The target is the BYS1 domain protein.

Target sequence: MHITTTLLTTASALLILPTLTAAAAGNAVVTNNCNTPIYLWSVGGSVGPRQTIAPGASYTEALHYDPASGGVALKITKTPDGLYDGSPQLNYAYTLDGAKTWYDLSSVFGDAFAGSVLSVKPSDTSCAKICWPNGVNPGGSQVKTCQAGSSEVLTVCAAAC

Starting binder: MITVRVKSEEGAILLEQFLKENNIPYEKEKRGKSTYFYIEDSEEQRELLKMFRKIRRLTKQDGMEIR

A model of the two together, with the target as the first chain:
């Protein structure tokens, strides 16, 4: 009677479940190439504090989804109280929608940057730019999309699109 | 027929711009403080209007309802 002792090695298979991490979102950036200050409010479900962007400076915020409003508008004016005083407003809007960012450029109450170049450039160069060569809506769709990791850089008074 | 009610002047300006940019025919009617837009119904137009609502209408006061 041969008793064979089988050593059962329990291999603990470490199941490395892939962590479903949201890809790091890019940033929304507003660069002021004008020679005067511009004024910015980040508007979602509430109105953020006024940001003053000096010539040559930038404003940056992380791209995000605002659950109260569905998206964010960076509202930009040439007057310090321009959100409230009836001044022309440039609206640089975005929303983060899962793996995609949607971005858009529009104006209300006039064209704050008429006669200068406005550009929105994605850091992912496969994605569509927005180009307003005269600071006014050139026609056609101004809503674009890119992957969420791309940053979307608006330049006001840009040298070129 | 899609009916879009917009409660604010800013929202109505932005929606009209969007419709014109995309060559979407519409009728417009101001009723009190609201503006009503009437657009031919399609799945594509409903999805575009929902995206417009998210992107360009970012204050609670703009109120936009798609029917």
């Amino acid at each position: 009677m041969h008793i064979t002792t089988t050593l059962l090695t329990t291999a603990s298979a470490l199941l490395i479940l892939p962590t479903l991490t949201a890809a790091a979102a890019g940033n929304a950036v507003v660069t002021n190439n004008c020679n005067t200050p511009i004024y910015l409010w980040s508007v979602g479900g509430s109105v953020g504090p006024r940001q003053t962007i000096a010539p040559g400076a930038s404003y940056t915020e992380a791209l995000h989804y605002d659950p109260a409003s569905g998206g964010v508008a960076l509202k930009i004016t040439k007057t310090p109280d321009g959100l409230y005083d009836g001044s022309p407003q440039l609206n640089y809007a975005y929303t983060l929608d899962g793996a995609k960012t949607w971005y858009d450029l529009s104006s209300v109450f006039g064209d704050a940057f008429a006669g200068s170049v406005l550009s929105v450039k994605p850091s992912d160069t496969s994605c569509a730019k927005i180009c307003w060569p005269n600071g006014v809506n050139p026609g056609g769709s101004q809503v674009k999309t890119c992957q969420a990791g791309s940053s979307e850089v608006l330049t006001v008074c840009a040298a070129a699109c | 027929m899609i009916t879009v009610r917009v409660k604010s002047e800013e929202g109505a300006i932005l929606l009209e711009q969007f419709l014109k940019e995309n060559n979407i025919p519409y009728e417009k009617e101001k009723r009190g403080k609201s503006t009503y837009f009437y657009i031919e119904d399609s799945e594509e137009q409903r999805e575009l209007l929902k995206m417009f609502r998210k992107i360009r209408r970012l204050t609670k006061q703009d109120g936009m309802e798609i029917r």

All structures and binding effects described here are computed, not measured.

## Step 1: L58M

In the L58M variant, the bond with the target is predicted to be stronger than in the starting design. This binder loop residue rests against target A73 as either leucine or methionine. The longer, more flexible chain may fit better, though that shared contact does not explain the gain. Elsewhere, binder M51 now reaches target V143. The variant becomes the baseline.

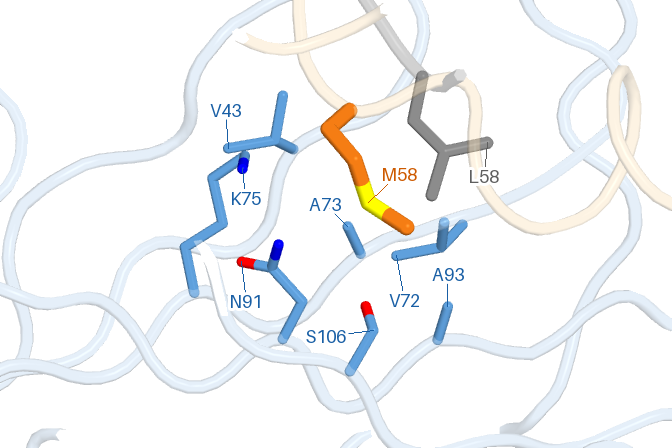
L58M near target V72, A73 and A93, with the old side chain gray, the new one orange and target residues blue. These views use one predicted model apiece and draw its polar contacts as dashes; the text counts only contacts that most of the models share.

## Step 2: M51I/Q61G

Introducing M51I/Q61G is expected to raise binding. In binder helix 2, I51 keeps methionine's contact with target W102, while target V143 passes to binder I55. Binder K54 also gains W102. Loop position 61 has no lasting contact before or after. Neither replacement can be credited alone, and both are carried forward.

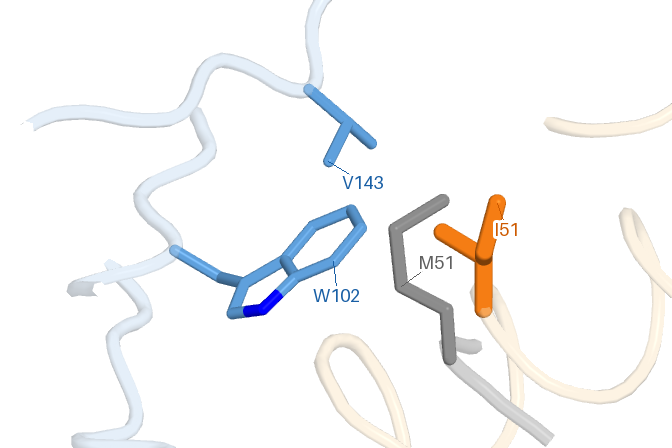
M51I beside target W102 and V143.

## Step 3: L14Y

For L14Y, the predicted effect on binding is strongly unfavorable. L14, in binder helix 1, only grazes target N91 and S106 through V108. With tyrosine, the binder cannot be placed reliably, perhaps because the space is too tight for a rigid ring. The baseline stands.

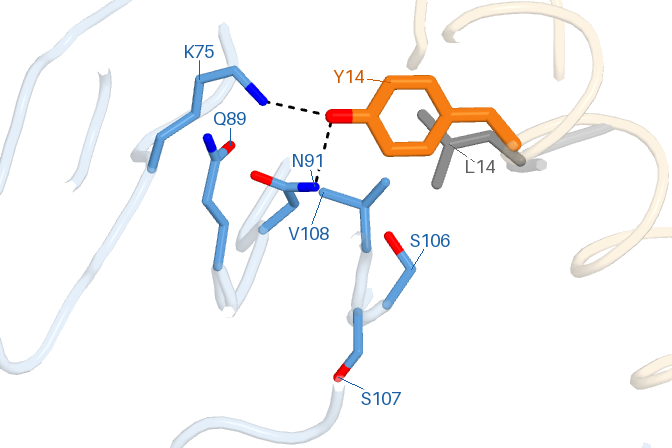
L14Y near target N91, S106, S107 and V108.

## Step 4: Q17S/F18L

The model suggests that Q17S/F18L leaves affinity far lower than before. In binder helix 1, Q17 hydrogen-bonds to the backbone of target S107, and F18 brushes target V143. The variant has no dependable bound structure. Serine may be too short for that hydrogen bond, but losing the ring could also matter. Neither replacement is kept.

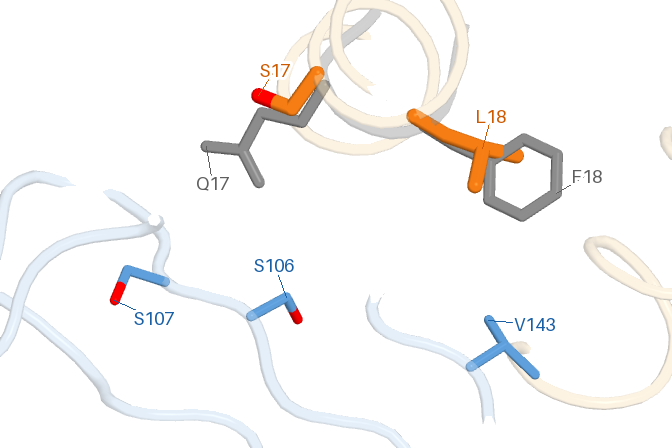
Q17S/F18L laid onto the baseline pose, near target S106, S107 and V143.

## Step 5: I13F/K54D

In the I13F/K54D variant, predicted binding is much weaker than in the baseline. Binder I13, in helix 1, lies against target V108 and F109. Binder K54, in helix 2, contacts target T95 and W102 and forms a salt bridge with D97. No clear binding position emerges for the variant. Aspartate could repel D97, or phenylalanine could crowd its neighbors. Both are dropped.

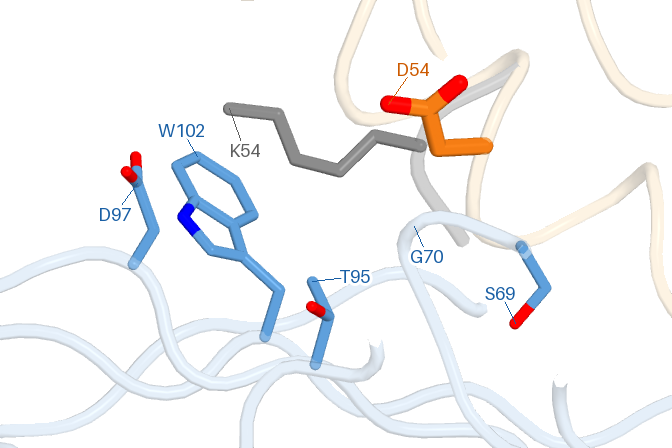
K54D near target T95, D97 and W102.

## Step 6: I51K

Introducing I51K is predicted to lower binding sharply. Binder I51 sits against target W102, and with lysine the placement of the binder becomes uncertain. Since methionine and isoleucine are both accommodated, the likely problem is a charge on this nonpolar patch. I51 stays.

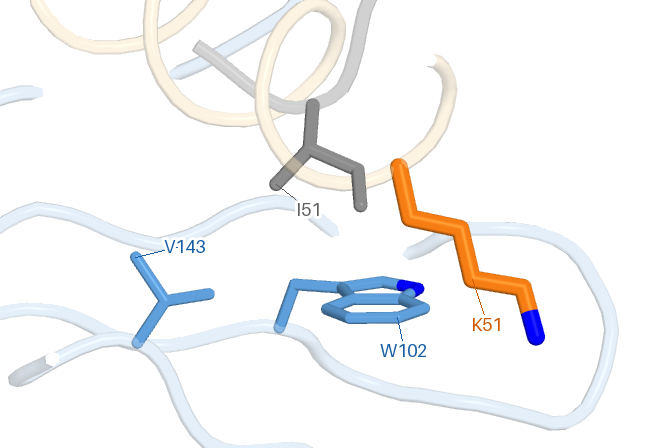
I51K beside target W102 and V143.

## Step 7: E21N

Evaluated for its effect on binding, E21N draws an unfavorable prediction. E21, in binder helix 1, hydrogen-bonds to target N137 and lies against N137, G140 and Q142. Asparagine keeps only G140, probably for lack of reach, though it also removes a charge. Binder K54 and I55 lose some contacts too. The baseline keeps E21.

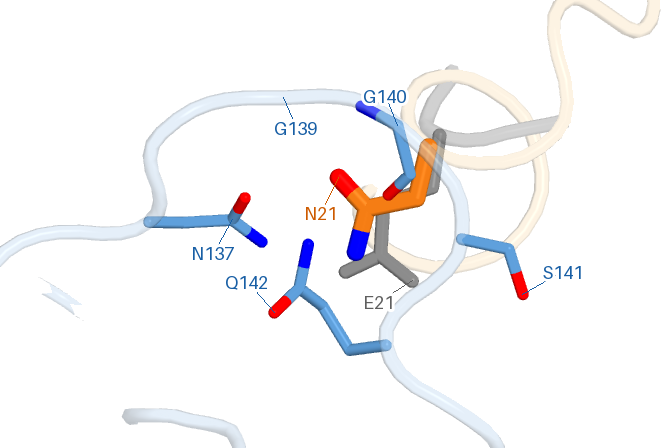
E21N near target N137, G140 and Q142.

## Step 8: E21Y/K54W

The model suggests that E21Y/K54W leaves affinity far below the baseline's. Binder Y21 still touches target N137 but loses the hydrogen bond to it. Binder W54 lies against target G70, T95 and D97, without lysine's salt bridge or W102 contact. New backbone hydrogen bonds, from Y21 to target S141 and from W54 to target G71, apparently do not compensate. The loss cannot be assigned to either replacement, and neither is kept.

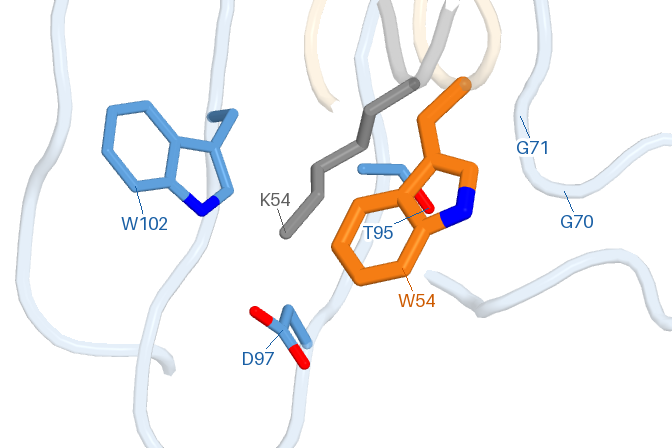
K54W near target G70, G71, T95, D97 and W102.

## Step 9: E10L/I13R

In the E10L/I13R variant, the computed bond with the target is far weaker than in the baseline. Both original residues, in binder helix 1, contact target V108 and F109, and E10 forms a salt bridge with target K75. The variant yields no trustworthy complex. Leucine cannot make that bridge, and arginine brings charge to a nonpolar surface, so either could be responsible. The baseline is unchanged.

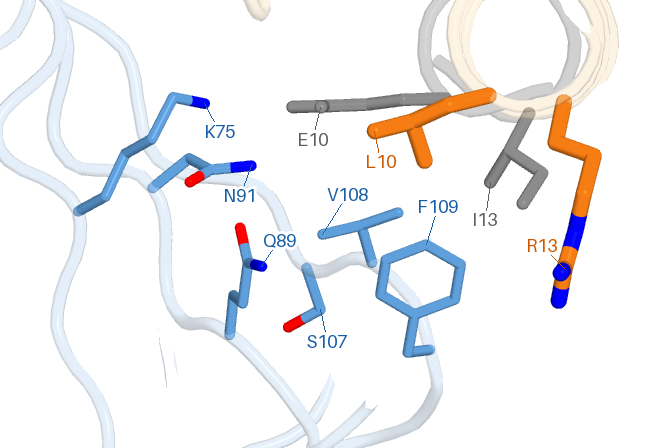
E10L/I13R near target K75, V108 and F109.

## Step 10: I55N

Introducing I55N is expected to lower binding. I55, in binder helix 2, nestles among target A93, Y94, W102, D104 and V143. Asparagine retains only W102 and adds a hydrogen bond to target T95. Binder K54 and R57 also gain hydrogen bonds, but these seem a poor trade for the lost nonpolar packing. I55 is retained.

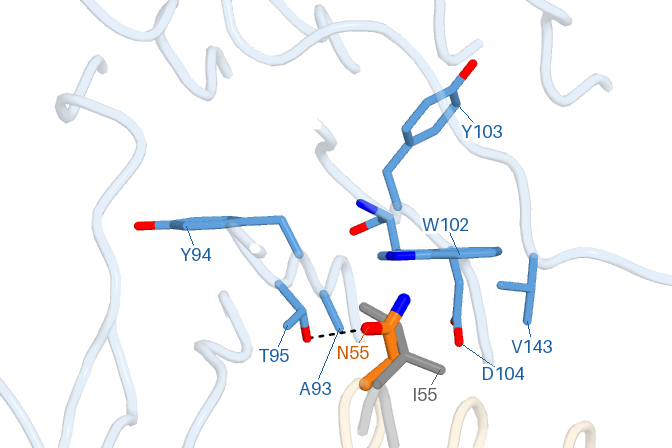
I55N among target A93, Y94, T95, W102 and V143.

## Step 11: R57M

The computed call on R57M is strongly favorable for binding. R57, in binder helix 2, touches target S69 and hydrogen-bonds to its backbone, whereas methionine has no persistent target contact. The benefit may be indirect, with the binder settling differently once arginine is gone. Among other shifts, binder L14 gains target V108, binder M58 gains target G71, and binder E21 trades packing against target G140 for a backbone hydrogen bond. R57M joins the baseline.

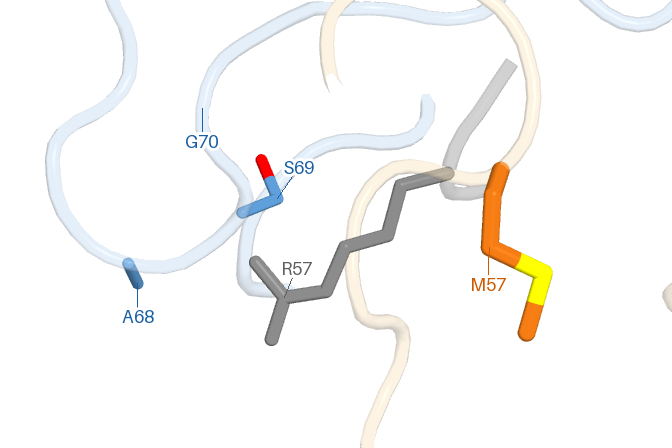
R57M near target A68, S69 and G70.

## Step 12: I55P

The model suggests that I55P leaves affinity much lower than before. Binder I55 contacts target A93, Y94, T95, W102 and V143. With proline the binder shifts, and the residue instead meets target V43, G44 and G71 through A73. Binder E21 and I51 also lose contacts. Proline lacks a backbone amide hydrogen and may distort helix 2. It is not adopted.

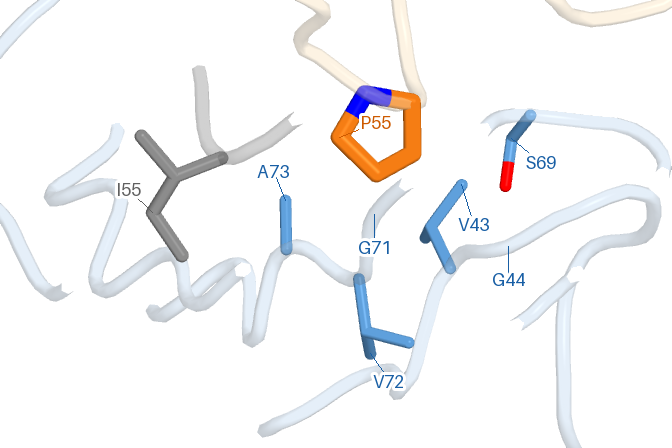
I55P with the old binder laid onto the new pose, near target V43, G44, G71, V72 and A73.

## Step 13: I13M/F18N

In the I13M/F18N variant, modelled binding is far weaker than in the baseline. Binder I13 leans on target F109, and binder F18 lightly touches target V143. The variant's position is too uncertain to read contacts from. F18 might help stabilize the binder's own fold, but no step isolates either position. Both replacements are discarded.

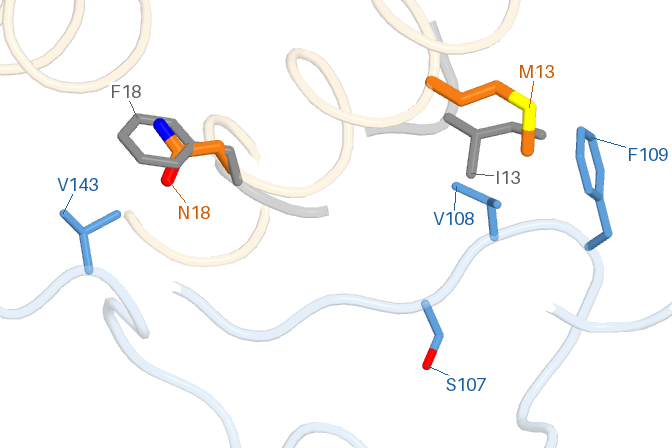
I13M/F18N near target V108, F109 and V143.

## Step 14: M57Y

Introducing M57Y is predicted to leave binding about where it is. Neither side chain holds a steady contact with the target, and gains elsewhere come with losses. This suggests that the benefit of R57M comes from removing arginine more than from methionine itself. The baseline keeps M57.

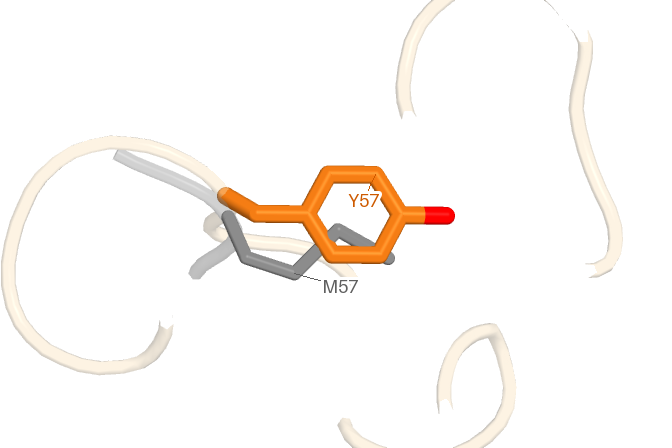
M57Y, with no target residue close enough to be drawn.

## Step 15: M58S

For M58S, the predicted effect on binding is unfavorable. Binder M58 fits against target G71, V72 and A93, while serine only skims target S69 and G71. Together with L58M, this points to a preference for a long nonpolar side chain. M58 stays.

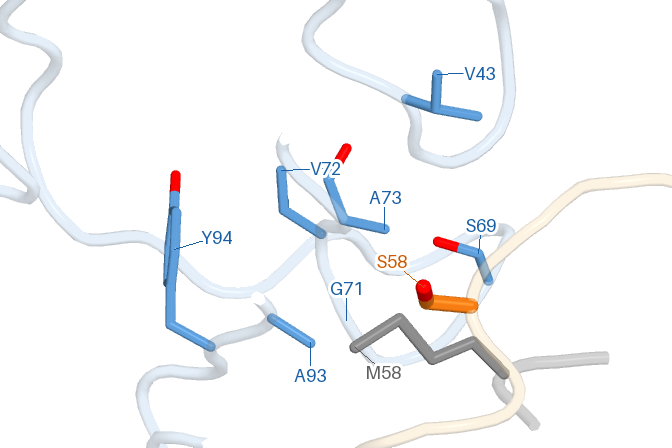
M58S near target S69, G71, V72 and A93.

## Step 16: E10R

The model suggests that E10R leaves affinity far lower than before. Binder E10 pairs with target K75 and touches target V108. With arginine, no reliable bound arrangement is found, plausibly because attraction to K75 turns into repulsion. E10 is kept.

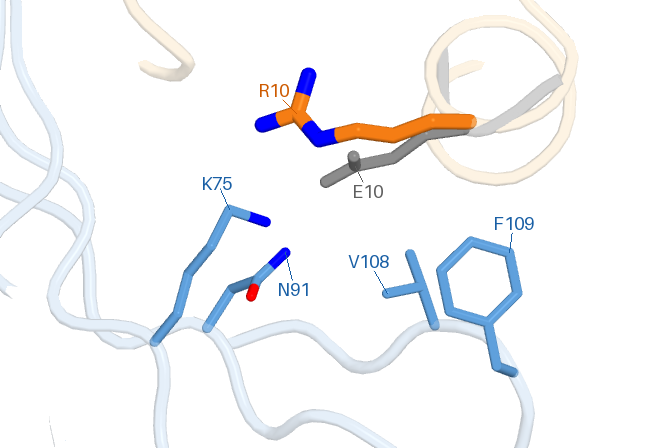
E10R laid onto the baseline pose, near target K75, V108 and F109.

## The resulting design

The best design carries M51I/R57M/L58M/Q61G. It is predicted to bind far better than the starting binder, with a confidently modelled interface.

Final binder: MITVRVKSEEGAILLEQFLKENNIPYEKEKRGKSTYFYIEDSEEQRELLKIFRKIRMMTKGDGMEIR

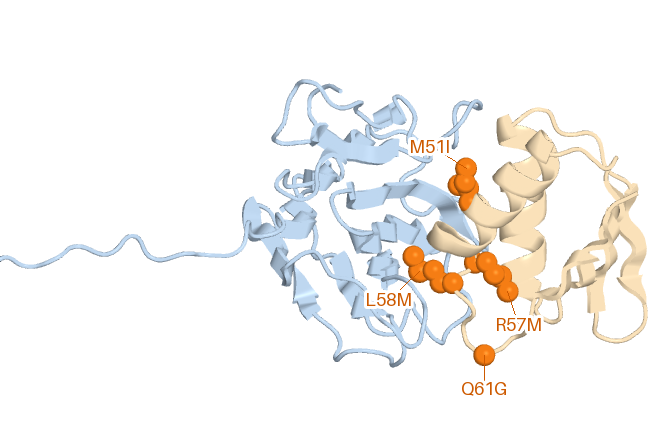
The final complex, with the target pale blue, the binder pale orange and side chains that differ from the start as orange spheres.

## What the target wants

The predictions favor nonpolar packing supported by matched charges. In binder helix 2, isoleucines at 51 and 55 cover target W102 and V143, with I55 also spanning A93 through T95. Binder K54 and R56 supply positive partners for target D97 and D104, respectively, although R56 is never varied. Binder position 57 does better with uncharged methionine or tyrosine than with arginine, and loop position 58 favors a long nonpolar chain such as methionine.

In binder helix 1, the favored design pairs E10 with target K75 and sets aliphatic I13 and L14 against target F109 and V108. Long polar side chains, binder Q17 and E21, reach the target's S107 backbone and N137. The evidence for binder positions 13, 17, 18 and 54 is less certain because it comes only from paired replacements.

The predictions argue against reversing the charge at binder position 10, placing tyrosine at 14, shortening 21 to asparagine, putting lysine at 51, using asparagine or proline at 55, and shrinking 58 to serine. Extra hydrogen bonds do not appear to make up for lost nonpolar packing.